Designing a minibinder against an HNH endonuclease

The target is an HNH endonuclease: MTPKKKDRITSIKNSSKKKKLENPDLSGFFRLMLEELSTIRMSMTGKAIHFPTVCNVCHILPKRLYKSVATCRDNIVFLHESEHTVFDMYLDRMEFDKLETEFPFVWKYAVKKVLDMESRGMIKERGRLIIEIIDRYDRRKD

The starting design is a 65-residue minibinder: SEEEEEEEMEELARELREVLRELEQSGDASPQAISAIRGLLKRAAEAPPSEALLQRMRWILDVAR

All structures and shifts in binding here come from prediction, not measurement.

The first trial is S30E+G39V+R43W. The binder's S30 and G39 only graze the target, while its R43 hydrogen-bonds to the backbone of target T39 and I40. Predicted binding is far worse than the starting design's, with no reliable placement on the target. Losing arginine's hydrogen bonds may matter, but the three changes cannot be separated.

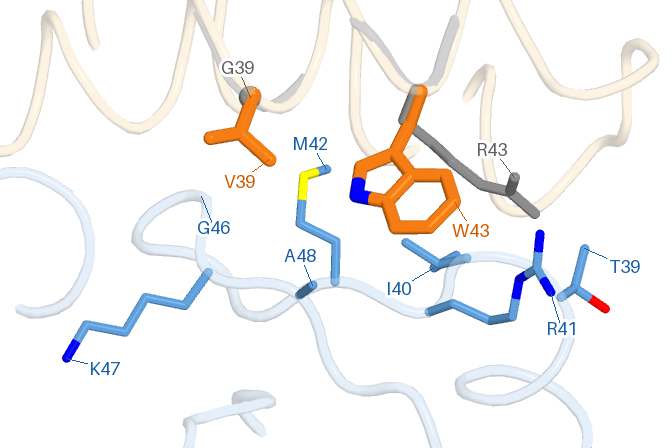
R43W and G39V, laid onto the earlier design's pose near target T39, I40 and M42, with old side chains gray, new ones orange and target residues blue. Throughout, dashed lines are the polar contacts of just the one model drawn; the discussion ignores those that don't recur across predictions.

Next, V63E replaces a valine resting against target F105 and K108. The variant is predicted to underperform the starting design. Glutamate forms salt bridges with target K108 and K112, but burying a charge beside F105 probably costs more than they return.

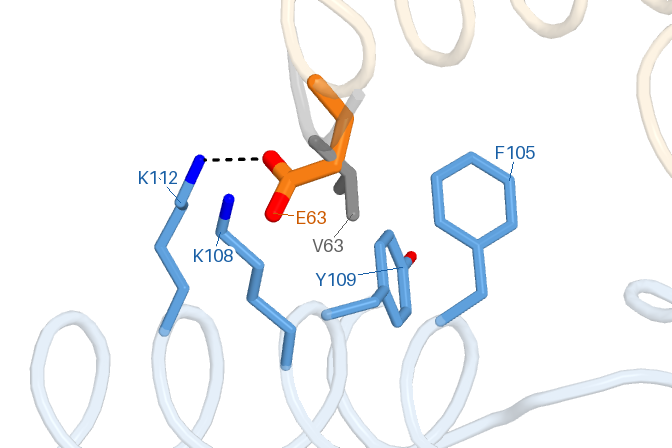
V63E with target F105, K108 and K112.

In A36N+S50Q+V63W, the original A36 sits against target T45 and F105, S50 brushes target T39, and V63 meets target F105 and K108. The combination makes for a far worse predicted binder, with no dependable pose. Both changes beside F105 add bulk, so crowding is plausible.

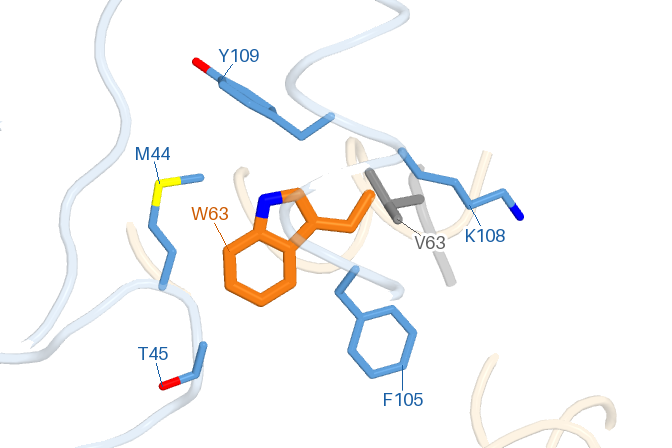
V63W with target M44, F105 and K108.

L40A+Q55R changes a leucine lying against target M42 and a glutamine with no lasting target contact. Predicted binding is better, and this becomes the best design so far. A40 scarcely reaches M42, while R55 forms a salt bridge with target E36, despite the like charge of target R73 nearby. That bridge is the likelier source of the gain, though neither change is tried alone.

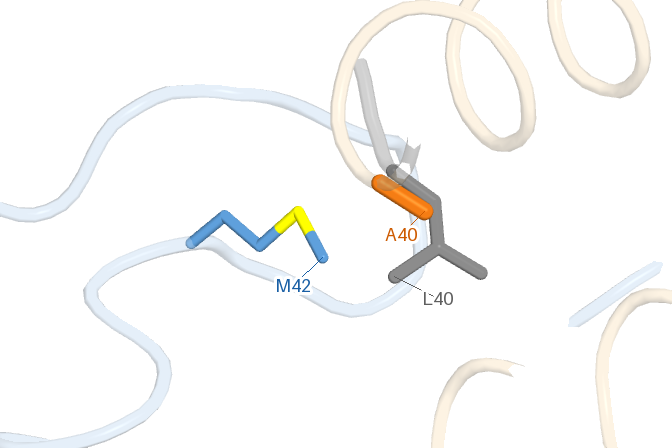
L40A with target M42.

L53G removes a side chain that only skims target I40. The variant is predicted to fall far short of the best design so far, and it finds no convincing pose. So faint a contact cannot explain this; glycine may instead destabilize the binder's third helix.

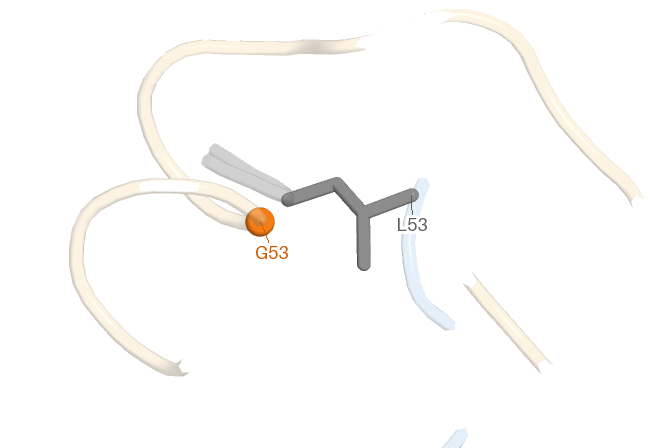
L53G, with no target residue close enough to be drawn.

S30T alters a loop serine that grazes target P104. It makes for a worse binder in the prediction and is dropped. Threonine has no consistent target contact, and the binder's R56 loses touch with target M44, but these small shifts offer no clear explanation.

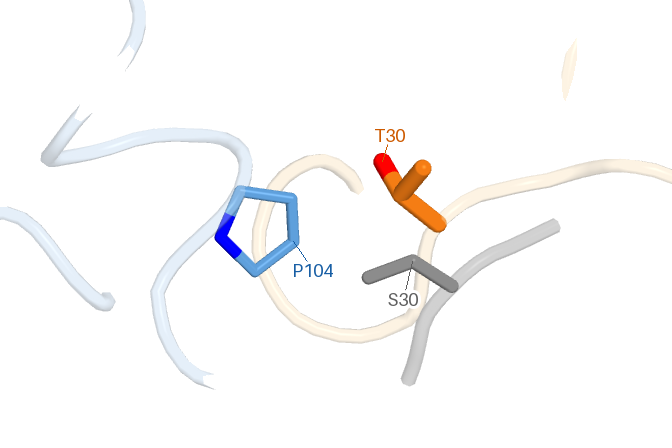
S30T with target P104.

L53I revisits the leucine that skims target I40. Predicted binding is far better, so the change is carried forward. Isoleucine settles against target T39. Its branch near the backbone may suit the local packing, although one new contact hardly accounts for so large a gain.

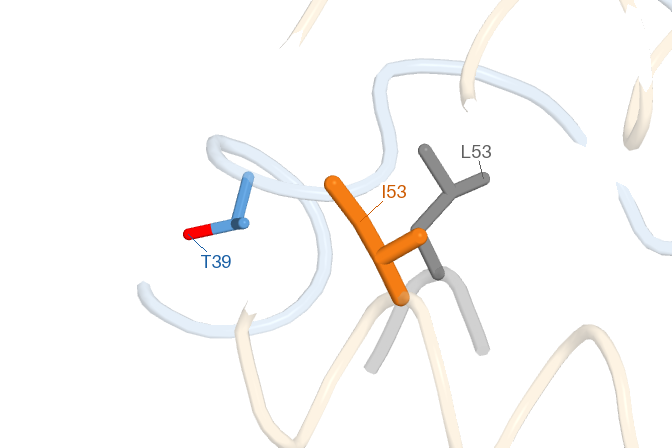
L53I with target T39.

Then comes A47L+W59I+V63T. A47 has no regular target contact, W59 leans on target Y109 and K113, and V63 touches target F105, K108 and Y109, with a backbone hydrogen bond to K108. The variant is predicted to outperform the best design so far and replaces it. L47 reaches target T39, which I53 now leaves; I59 retains Y109; and T63 keeps valine's contacts while adding target M44. The binder's Q32 also gains a hydrogen bond to the backbone of target V106. Compact side chains at 59 and 63 may let the helices seat more closely, but the credit belongs to the set.

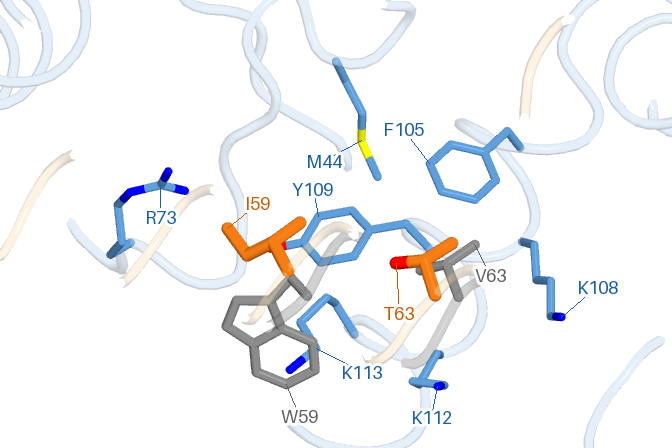
V63T and W59I with target M44, F105, K108 and Y109.

S35Y+A36N changes a serine that hydrogen-bonds to the backbone of target T45 and the alanine against target T45 and F105. The pair makes for a far worse predicted binder. Y35 trades that bond for contact with target G46. N36 bonds to the backbone of target M44, but the binder's Q32 loses target T45, E102 and F103. The larger residues may be prying the second helix away.

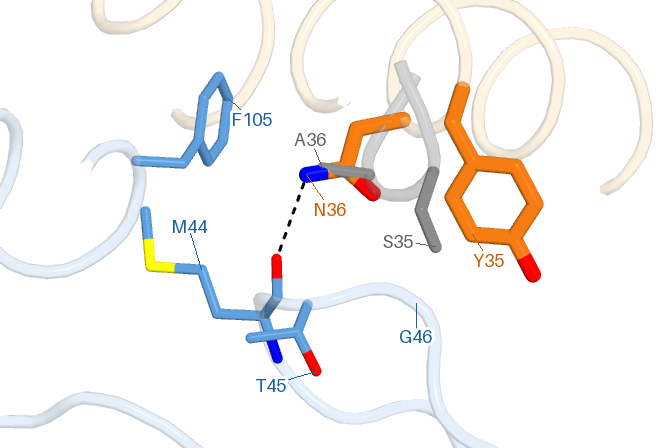
A36N and S35Y with target M44, T45, G46 and F105.

In G39L+I59V, the glycine lightly touches target M42 and the isoleucine meets target Y109. Predicted binding is about the same, and neither change is kept. L39 spreads across target M42, G46, K47 and A48, and V59 adds target M44, but the binder's Q32 lets go of target F105 and V106. Gains and losses may simply cancel.

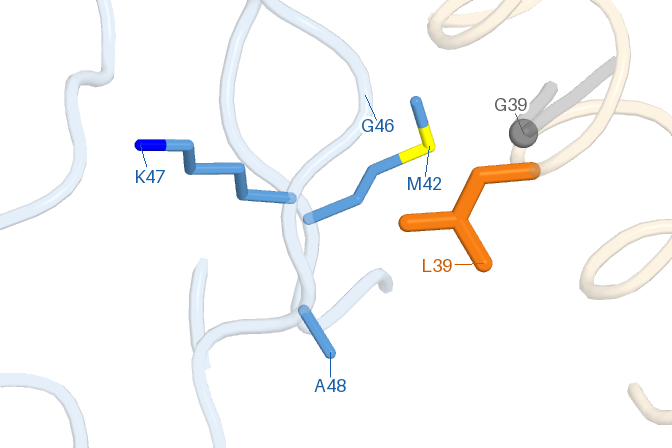
G39L with target M42, G46, K47 and A48.

A33L enlarges an alanine facing target F105. The variant is predicted to underperform the best design so far. Leucine still touches F105, while the binder's I60 and T63 lose target M44. The extra bulk seems to disturb the neighboring helix's fit without reaching anything new.

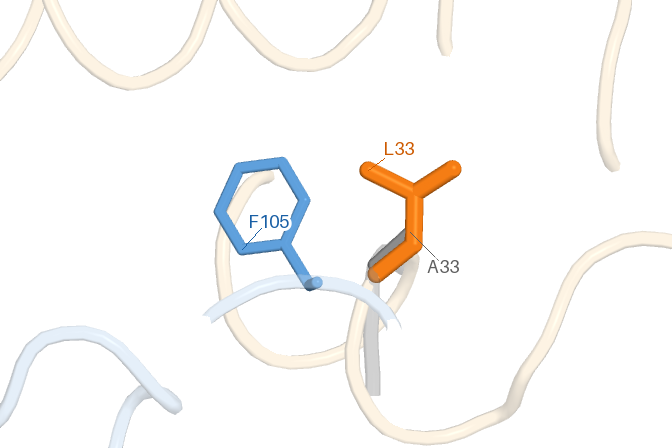
A33L with target F105.

A36I+I53L+R55K changes the alanine against target T45 and F105, the isoleucine now just brushing target I40, and the arginine paired with target E36. Together they make for a worse predicted binder. I36 and L53 have the same partners as before and K55 keeps the salt bridge, but the binder's Q32 again loses target T45, E102 and F103. Crowding at 36 is plausible, as is a cost from undoing L53I.

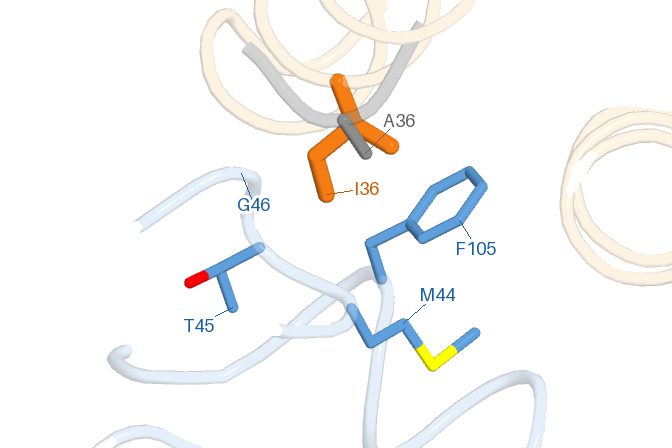
A36I with target T45 and F105.

Next is Q32I+A36F+R65S. Q32 hydrogen-bonds to the backbone of target E102, F105 and V106, A36 lies against target T45 and F105, and R65 grazes target K108. Predicted binding is far worse, with no trustworthy pose. Isoleucine's side chain cannot make those bonds, and phenylalanine may not fit alanine's space; either could be responsible.

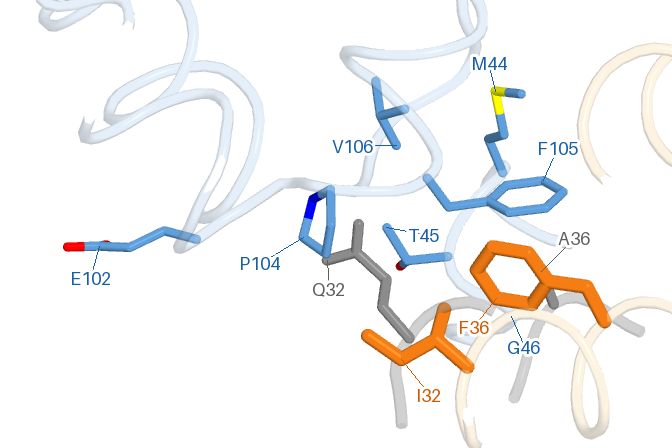
Q32I and A36F with target T45, E102, F105 and V106.

A40S swaps an alanine that scarcely reaches target M42. The variant is predicted to perform like the best design so far, which stays in place. Serine is just as peripheral, suggesting that either small residue is tolerated here.

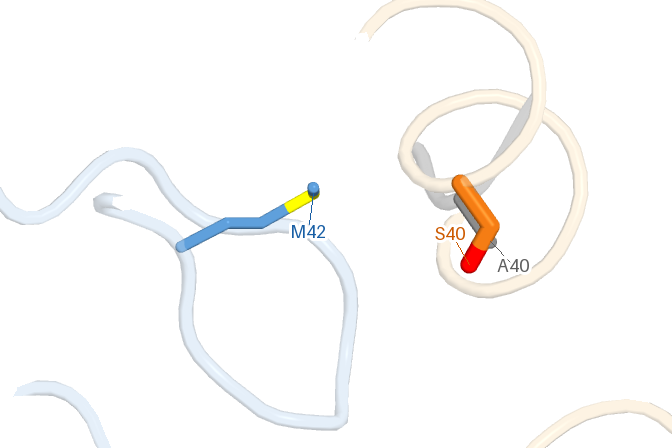
A40S with target M42.

In A36V+R55E+D62E, A36 touches target T45 and F105, R55 pairs with target E36, and D62 makes a backbone hydrogen bond to target K112. The result is a far worse predicted binder. V36 keeps alanine's partners, but the binder's Q32 and S35 each lose a hydrogen bond. E55 gives up the salt bridge and probably repels E36. E62 gains a bridge to target K113, though it sits near the negative charge of target D116.

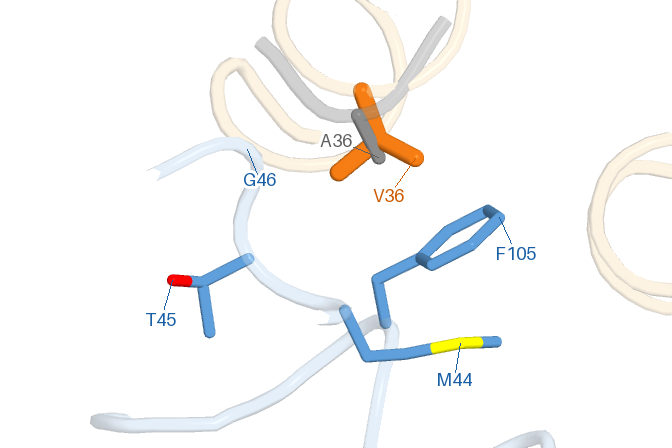
A36V with target T45 and F105.

R55M+R56M replaces the arginine paired with target E36 and its neighbor, which rests on target I40 and hydrogen-bonds to the backbone of target M42 and S43. Predicted binding is far worse, and the binder cannot be placed reliably. Methionine offers length but neither charge nor hydrogen-bond donors, so both polar anchors are presumably lost.

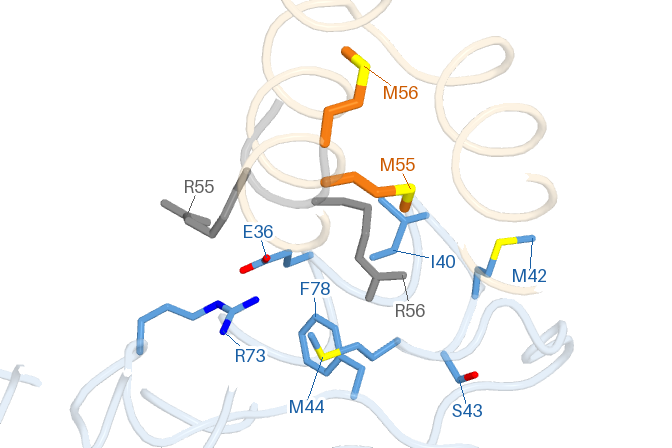
R56M and R55M, laid onto the earlier design's pose near target E36, I40, M42 and S43.

The best design overall carries L40A+A47L+L53I+Q55R+W59I+V63T. It has a confidently modelled interface and is predicted to bind far better than the start.

Its sequence is: SEEEEEEEMEELARELREVLRELEQSGDASPQAISAIRGALKRAAELPPSEAILRRMRIILDTAR

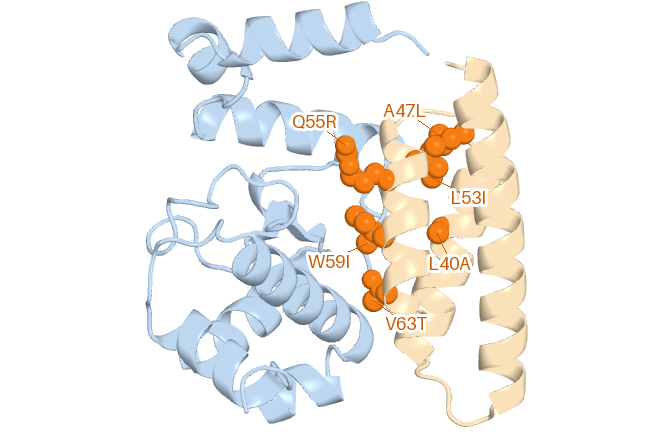
The whole final complex, with the target pale blue, the binder pale orange and side chains that differ from the start as orange spheres.

For this target, the predictions favor a close fit around its F105, M44 and Y109, supplied by the binder's small A33, A36 and A64, hydrophobic I59 and I60, and compact, uncharged T63. Around that patch they favor hydrogen-bond donors for the target's backbone, namely the binder's Q32, S35, R43 and R56, along with a positive side chain at 55 facing target E36. Leucine at 47 covers target T39, and isoleucine at 53 gives the clearest single predicted gain, despite little direct contact.

The predictions argue against glycine at 53, threonine at 30, leucine at 33 and glutamate at 63. Every variant that enlarges position 36 or removes the positive charge at 55 also fares worse, though always alongside other changes. Extra contacts and salt bridges are not enough in themselves: the favored designs add them while preserving the fit around the target's F105.